An aspartate, set in a loop just ahead of a helix, was the landmark of this site on a Pseudomonas tail fiber assembly protein. Near it lay a proline-bearing loop and the largely nonpolar face of that helix. The binder was a 65-residue miniprotein with two helices. All structures and binding outcomes described here were computed, not measured.

Target sequence: MKFYGNPEQPTAIYSYEADGSADWVIPKSYVLLDEAGYNAIRAIQAAENALTPEQLIAAALADRDNLLATAALRIAPLQDAVDLDEATPEDIANLKLWKQYRIALNRLEQQTAYPTTINWPVAPN

Starting binder: SKKKKRKIRKEEKIKENMKKEMKEKIIAYAKDKSMSRKNKILTIRILIKAYKRRMKKVKKMILNQ

Backbone model:
Amino acid sequence: MKFYGNPEQPTAIYSYEADGSADWVIPKSYVLLDEAGYNAIRAIQAAENALTPEQLIAAALADRDNLLATAALRIAPLQDAVDLDEATPEDIANLKLWKQYRIALNRLEQQTAYPTTINWPVAPN
Amino acid sequence: SKKKKRKIRKEEKIKENMKKEMKEKIIAYAKDKSMSRKNKILTIRILIKAYKRRMKKVKKMILNQ
Repeated sequence: MKFYGNPEQPTAIYSYEADGSADWVIPKSYVLLDEAGYNAIRAIQAAENALTPEQLIAAALADRDNLLATAALRIAPLQDAVDLDEATPEDIANLKLWKQYRIALNRLEQQTAYPTTINWPVAPN
Repeated sequence: SKKKKRKIRKEEKIKENMKKEMKEKIIAYAKDKSMSRKNKILTIRILIKAYKRRMKKVKKMILNQ
């Protein structure tokens, strides 16, 4: 296969039979791509499809909010037990672990590689 | 409003960084000995159009926050 670029279509790559059997349909405005040109255009396409920093942040905050909702469901009954003097030692320990987890979730932006790489805290059992 | 002003400042910083990145890539392609002159011109033109589309996406994303 041989490959052509179209100056008027920003990222399209067109392929034709290398033996010339389809040459009559190739528009004259198309530019034959060498290996470096083909690879460069593919790299541009891949970079354009990559998530922007803002998209990475939005995805991270959506995931964090789901985890915060789960933490709230786990904390509420443990906190009620403490408030009513009905907590076991295990309840008190679990409450601390879940609160530490919630704090770590609210500090994701303090991680050095945020938002490109996120070390997610591990939920307690 | 303060929220709108922060969004505008965030957008401007992101666009400035993207323009720097684009200029660096243009220079790299221009110096690439393995690429024909026609392919350099085409590739640089495609790169510029791709960055313009990315900048539009960033603006839309910031407005939706």

In the starting model, binder Ser36 and Asn39 hydrogen-bonded to that aspartate, Asp34. The binder's second helix ran past target Pro7, Pro10, Ile41 and Ile44 toward Glu48 and Glu54.

## Candidate 1: position 14

With p.Ile14Met included, the binder was predicted to track the starting design closely. In the first helix, Ile14 had only grazed target Glu54, whereas the longer, more flexible methionine rested against it. The added contact with a charged residue brought no evident benefit, and the mutation was not kept.

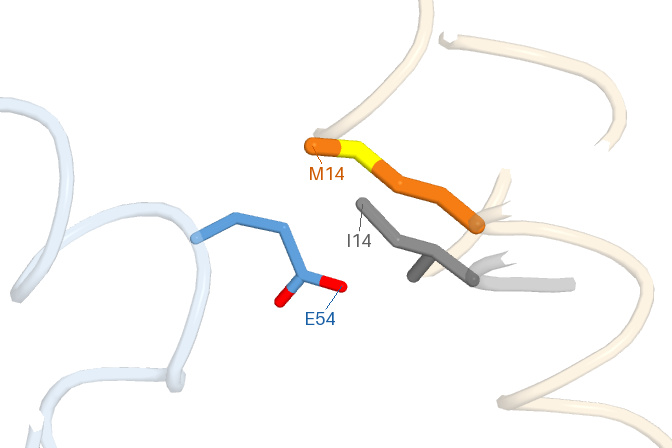
Mutation p.Ile14Met beside target Glu54, with the old side chain gray, the new one orange and target residues blue. In every panel, a dashed line is a polar contact in that particular model; the text goes by what most predictions agree on, which may be fewer bonds.

## Candidate 2: position 64

When p.Asn64Ala was compared with the starting design, the computed outcome was flat. Neither asparagine nor alanine, at the end of the second helix, made lasting contact with the target, so the amide apparently had no interface role to lose. Asn64 stayed.

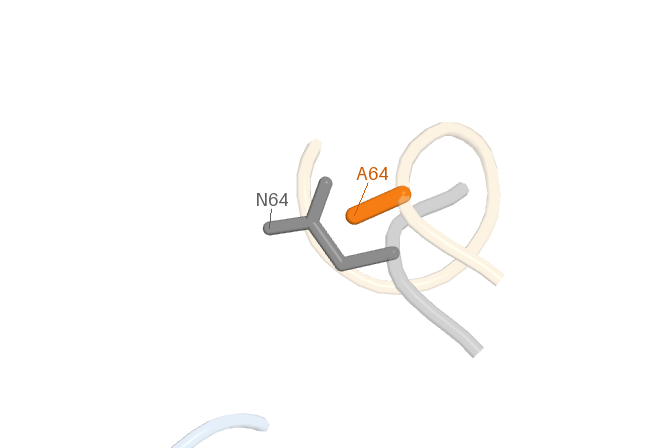
Mutation p.Asn64Ala, with the old binder overlaid on the new pose and no target residue near enough to draw.

## Candidate 3: position 61

In the p.Met61Val mutant, predicted binding was preserved. Methionine, late in the second helix, had lain against target Glu54 and Gln55, and the shorter valine kept no steady hold on either. That packing seemed dispensable, but removing it offered no advantage.

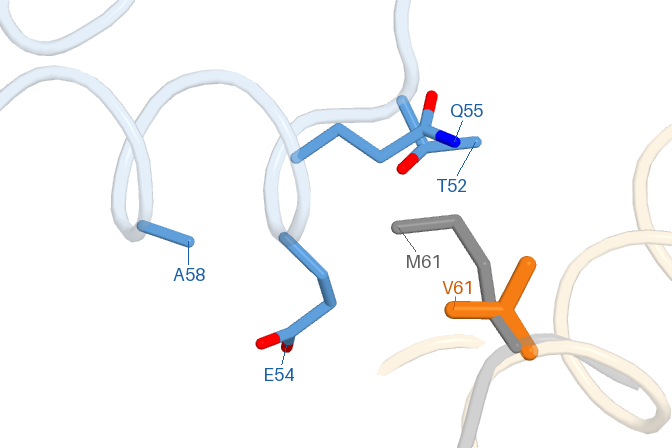
Mutation p.Met61Val near target Thr52, Glu54, Gln55 and Ala58.

## Candidate 4: positions 39, 46 and 65

When p.Asn39His/p.Ile46Leu/p.Gln65Ile was applied, predicted binding fell steeply. In the second helix, binder Asn39 had hydrogen-bonded to the backbone of target Leu32 and Asp34, and Ile46 had sat among target Pro10, Thr11, Ile41 and Ile44. The terminal Gln65 had merely brushed target Glu54.

The mutant could not be placed reliably, so its contacts were unknown. A histidine ring might fail to reproduce the amide's geometry, but no single mutation could be blamed.

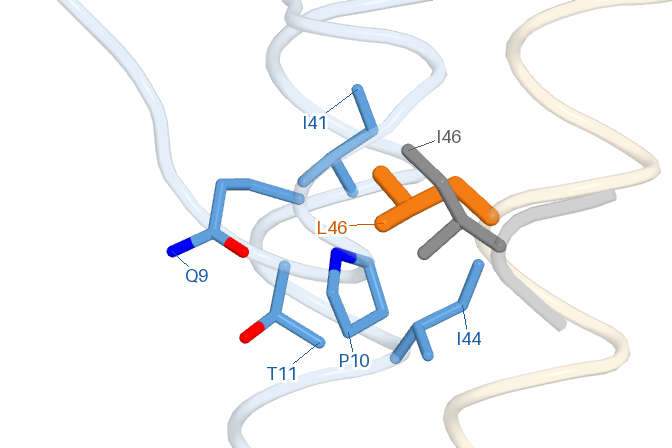
Mutation p.Ile46Leu, overlaid on the earlier pose, among target Pro10, Thr11, Ile41 and Ile44.

## Candidate 5: positions 10, 45 and 61

Carrying p.Lys10Met/p.Arg45Ala/p.Met61Val, the binder was expected to match the starting design. Position 10, in the first helix, lost a faint contact with target Glu54. In the second helix, Ala45 gave up arginine's salt bridge to target Glu8 and its packing against Pro7, while Val61 only skimmed target Gln55, Ala58 and Ala59. None of the lost interactions appeared essential, and the starting design stood.

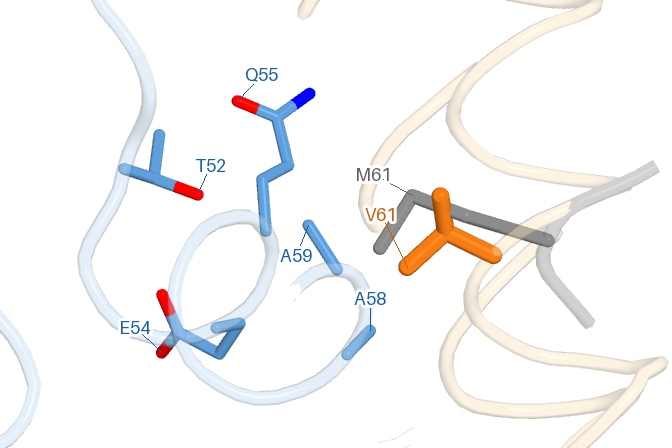
Mutation p.Met61Val facing target Glu54, Gln55, Ala58 and Ala59.

## Candidate 6: positions 14, 39 and 50

For p.Ile14Asn/p.Asn39Leu/p.Ala50Arg against the starting design, the computed outcome was strongly negative. No dependable pose emerged. Binder Ile14 had only lightly met target Glu54, as had Ala50 with target Ile44 and Glu48. Leucine resembles asparagine in size, but its side chain cannot hydrogen-bond to the target backbone. That loss was a plausible cause, although a bulky arginine at position 50, or the change at 14, could also have contributed.

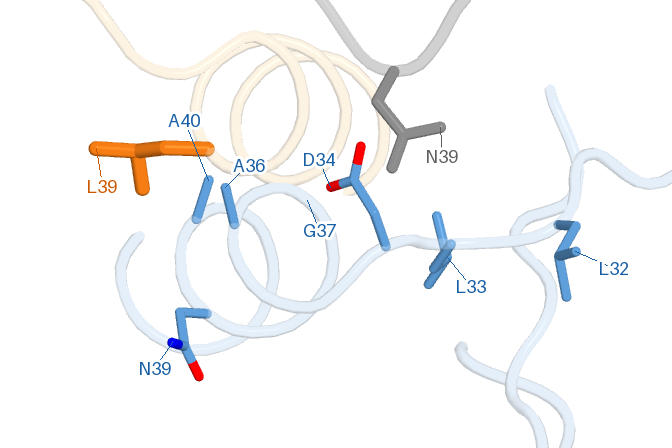
Mutation p.Asn39Leu, overlaid on the earlier pose, beside target Leu32, Leu33, Asp34 and Gly37.

## Candidate 7: position 45

The single mutant p.Arg45Ala retained the predicted binding of the starting design. Alanine again abandoned target Pro7 and Glu8, now with no other mutation to compensate. Exposed salt bridges often yield little, because water solvates the separated charges well, and this one may have been such a case. Arg45 remained.

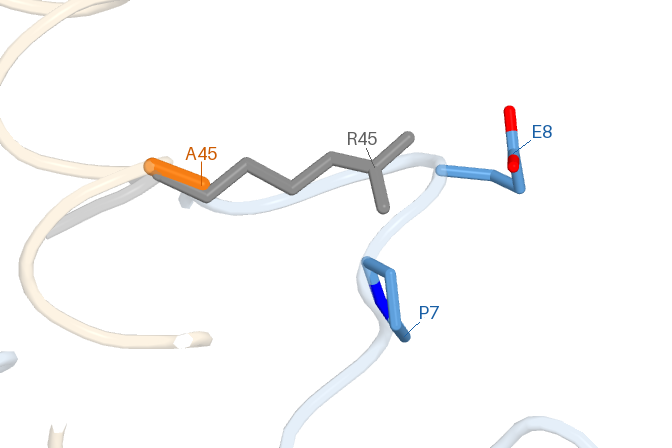
Mutation p.Arg45Ala next to target Pro7 and Glu8.

## Candidate 8: position 42

On introducing p.Leu42Tyr, modelled binding stayed level. Leucine, early in the second helix, had touched target Gly5, Pro7 and Val31. Tyrosine kept these, reached Asn6, Leu33 and Ile41, and hydrogen-bonded to the Asn6 backbone, while binder Arg45 lost its packing against Pro7. The site had room for a ring, but the wider contact gave no net gain and was not retained.

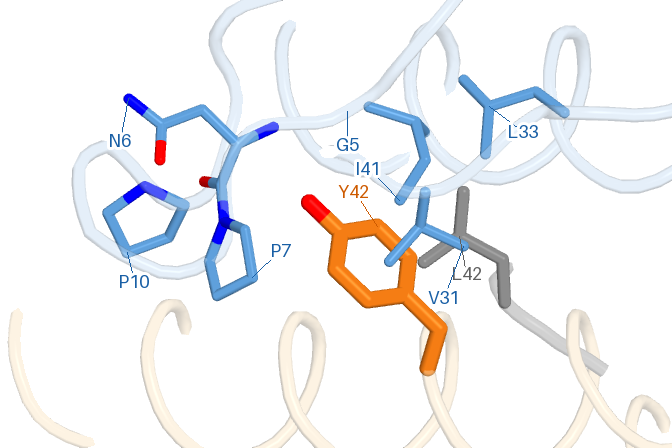
Mutation p.Leu42Tyr among target Gly5, Asn6, Pro7, Val31, Leu33 and Ile41.

## Candidate 9: positions 38, 45 and 54

With p.Lys38Leu/p.Arg45Ser/p.Arg54Gln in its second helix, the binder was predicted to keep pace with the starting design. Leu38, like the lysine, scarcely reached target Val31, and Ser45 let go of target Pro7 and Glu8. Gln54 stayed against target Glu48 and added a hydrogen bond to its backbone. These positive charges seemed replaceable as a group, and the starting design remained the best design so far.

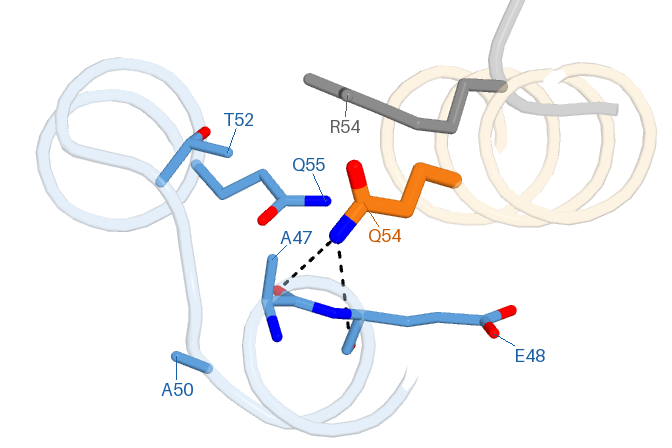
Mutation p.Arg54Gln near target Ala47, Glu48 and Thr52.

## Candidate 10: positions 10, 43 and 50

Set against the starting design, p.Lys10Arg/p.Thr43Val/p.Ala50Met gave a positive computed outcome. Arg10 had no stable target contact. In the second helix, Thr43 had loosely faced target Gly37, Ala40, Ile41 and Ile44; valine, with a methyl in place of the hydroxyl, settled onto Ala40. Met50 lay against target Ile44 and Glu48, which alanine had hardly reached.

Better nonpolar coverage of the target helix was the likely explanation, though no mutation was tested alone. All three were carried forward in the new best design so far.

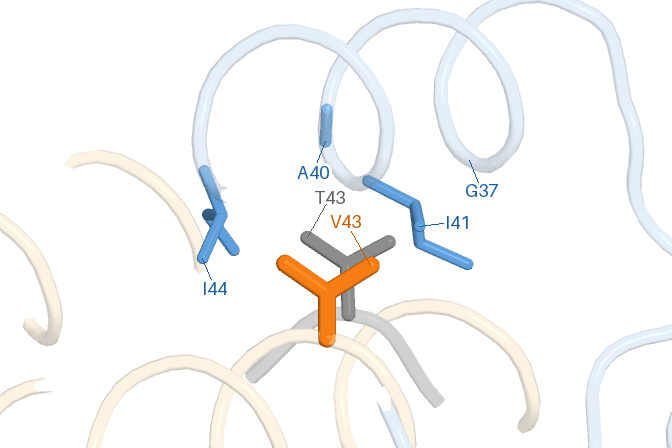
Mutation p.Thr43Val opposite target Gly37, Ala40, Ile41 and Ile44.

## Candidate 11: position 24

In mutant p.Glu24Ala, predicted binding held at the level of the best design so far. This first-helix position made no persistent target contact with either side chain, which probably explained why removing the charge mattered little. Glu24 was kept.

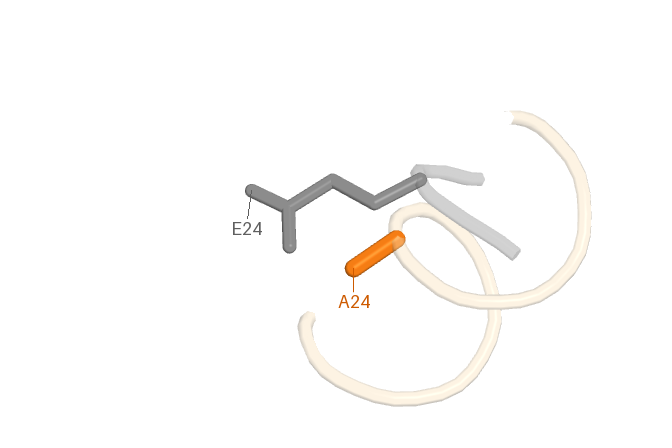
Mutation p.Glu24Ala, with no target residue close enough to be shown.

## Candidate 12: position 43

Once p.Val43Phe was applied, predicted binding dropped far below that of the best design so far. Valine had rested on target Ala40, whereas the mutant had no trustworthy pose. With the target helix so close at this position, an aromatic ring probably could not fit without forcing the partners apart.

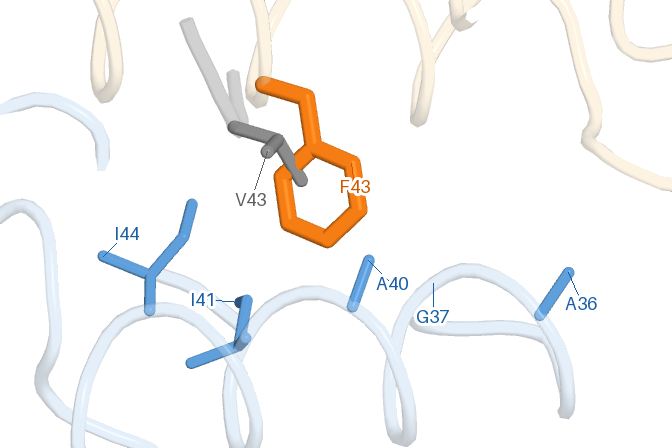
Mutation p.Val43Phe with target Ala36, Gly37, Ala40, Ile41 and Ile44.

## Candidate 13: position 54

A binder that included p.Arg54Lys was expected to perform much like the best design so far. There, Arg54 only brushed target Ala47 and Thr52. Lysine kept the positive charge, hydrogen-bonded to the Ala47 backbone and leaned on target Glu48. As with glutamine earlier, a new backbone bond came without a gain, and arginine stayed.

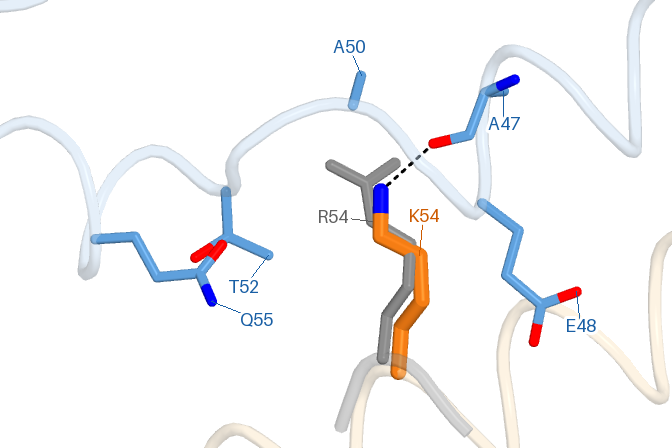
Mutation p.Arg54Lys beside target Ala47, Glu48 and Thr52.

## Candidate 14: position 46

The computed comparison of p.Ile46Ala with the best design so far came out positive for binding. Isoleucine had contacted target Pro10, Ile41 and Ile44, while alanine sat against Pro10 and Thr11. Binder Leu42 now reached target Pro10 and Ile41, and binder Val43 also met Ile41. In exchange, Leu42 left target Val31, and binder Lys49 lost its hydrogen bond to the target Pro7 backbone.

Removing a branched side chain apparently let its neighbors seat more snugly. The mutation joined the best design so far.

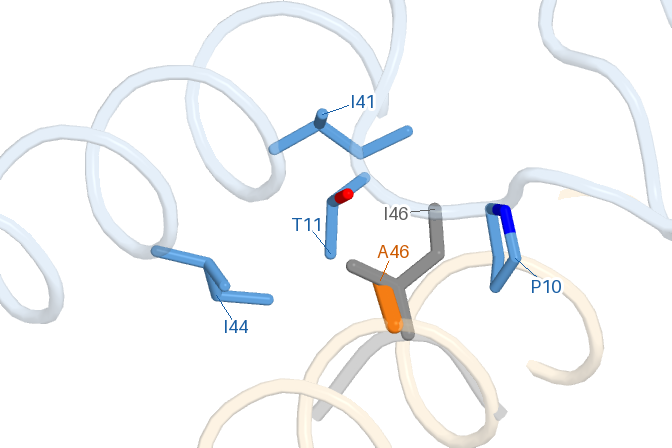
Mutation p.Ile46Ala among target Pro10, Thr11, Ile41 and Ile44.

## Candidate 15: positions 39, 42 and 53

In mutant p.Asn39Gly/p.Leu42Thr/p.Arg53Tyr, predicted binding was greatly diminished. Gly39 lost the bonds to the backbone of target Leu32 and Asp34. The smaller Thr42 kept target Gly5 and Pro10 but not Pro7 or Ile41. Midway along the second helix, Tyr53 merely lay against target Glu48, where arginine had formed a salt bridge and also hydrogen-bonded to target Thr11.

Binder Ser36 lost a hydrogen bond to Asp34 as well. New contacts, including a salt bridge from binder Arg45 to target Glu8, did not compensate, and the damage could not be apportioned among the mutations.

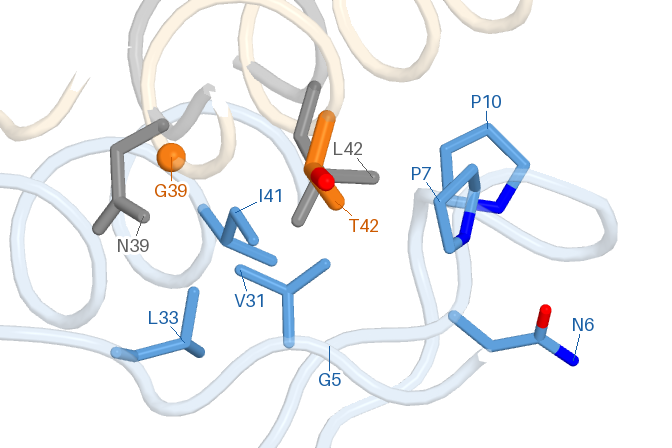
Mutations p.Leu42Thr/p.Asn39Gly near target Gly5, Pro7, Pro10, Val31, Leu33 and Ile41.

## Candidate 16: position 45

When p.Arg45Ala was applied to the best design so far, modelled binding stayed flat. Here arginine had hydrogen-bonded to the target Pro7 backbone and lain across Pro7 and Pro10; alanine kept only the Pro10 contact. The long side chain thus seemed optional in this arrangement too, and the mutation was not adopted.

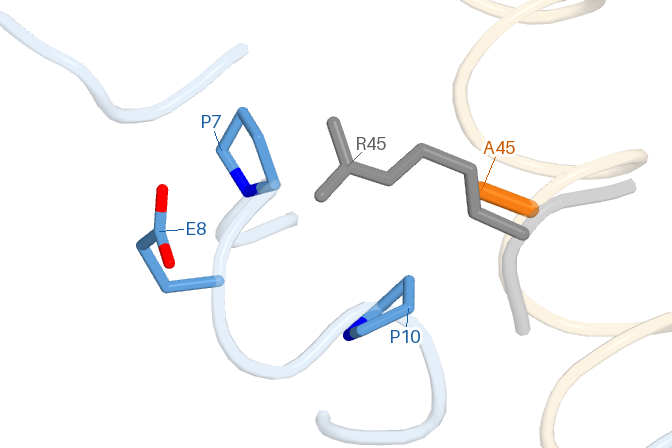
Mutation p.Arg45Ala beside target Pro7, Glu8 and Pro10.

## Candidate 17: position 39

With p.Asn39Ala included, the binder was predicted to underperform the best design so far. Asparagine had bonded to the backbone of target Leu32 and Asp34 and nestled against Leu33, Asp34 and Gly37; alanine only grazed the last two. Farther along the helix, binder Val58 and Met61 lost contact with target Glu54 and Ala58, respectively.

This isolated mutation suggested that the amide helped to anchor the helix. That reading fitted the larger losses with histidine, leucine and glycine, although each of those came with other mutations.

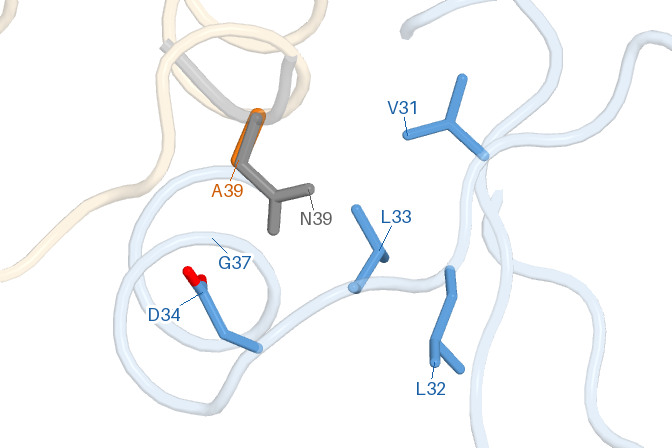
Mutation p.Asn39Ala facing target Leu32, Leu33, Asp34 and Gly37.

## The resulting design

The best design overall was candidate 14, which carried p.Lys10Arg/p.Thr43Val/p.Ile46Ala/p.Ala50Met. It was predicted to bind far better than the starting design, with a confidently modelled interface.

Final binder: SKKKKRKIRREEKIKENMKKEMKEKIIAYAKDKSMSRKNKILVIRALIKMYKRRMKKVKKMILNQ

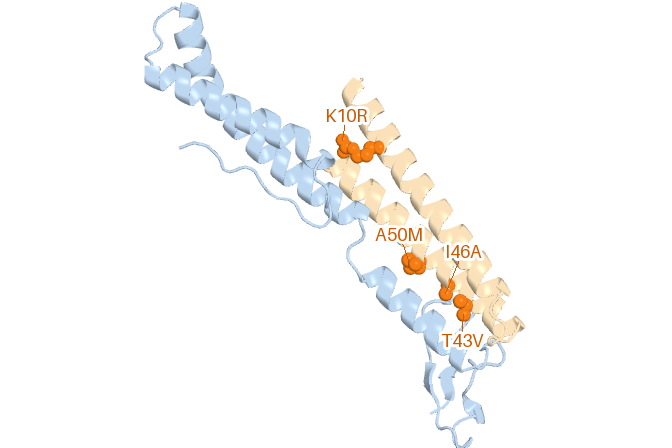
The whole final complex, with the target pale blue, the binder pale orange and side chains that differ from the start as orange spheres.

## What the target favored

The predictions favored a polar anchor beside a closely fitted nonpolar surface. The anchor was binder Asn39, bonded to the backbone of target Leu32 and Asp34 and accompanied by binder Ser36. Along the second helix, the preferred pattern was leucine at 42 (tyrosine was tolerated), a compact valine at 43 against target Gly37, Ala40 and Ile41, alanine at 46 against target Pro10 and Thr11, and a long methionine at 50 over target Ile44 and Glu48. Val43 and Met50 were introduced only in combination. Binder Arg53 linked target Thr11 and Glu48, though its contribution was never isolated.

Binder positions 14, 24, 45, 54, 61 and 64 each tolerated a single substitution without predicted benefit. The predictions argued against replacing the amide at 39, placing a bulky ring at 43, or filling position 46 with isoleucine where alanine was enough.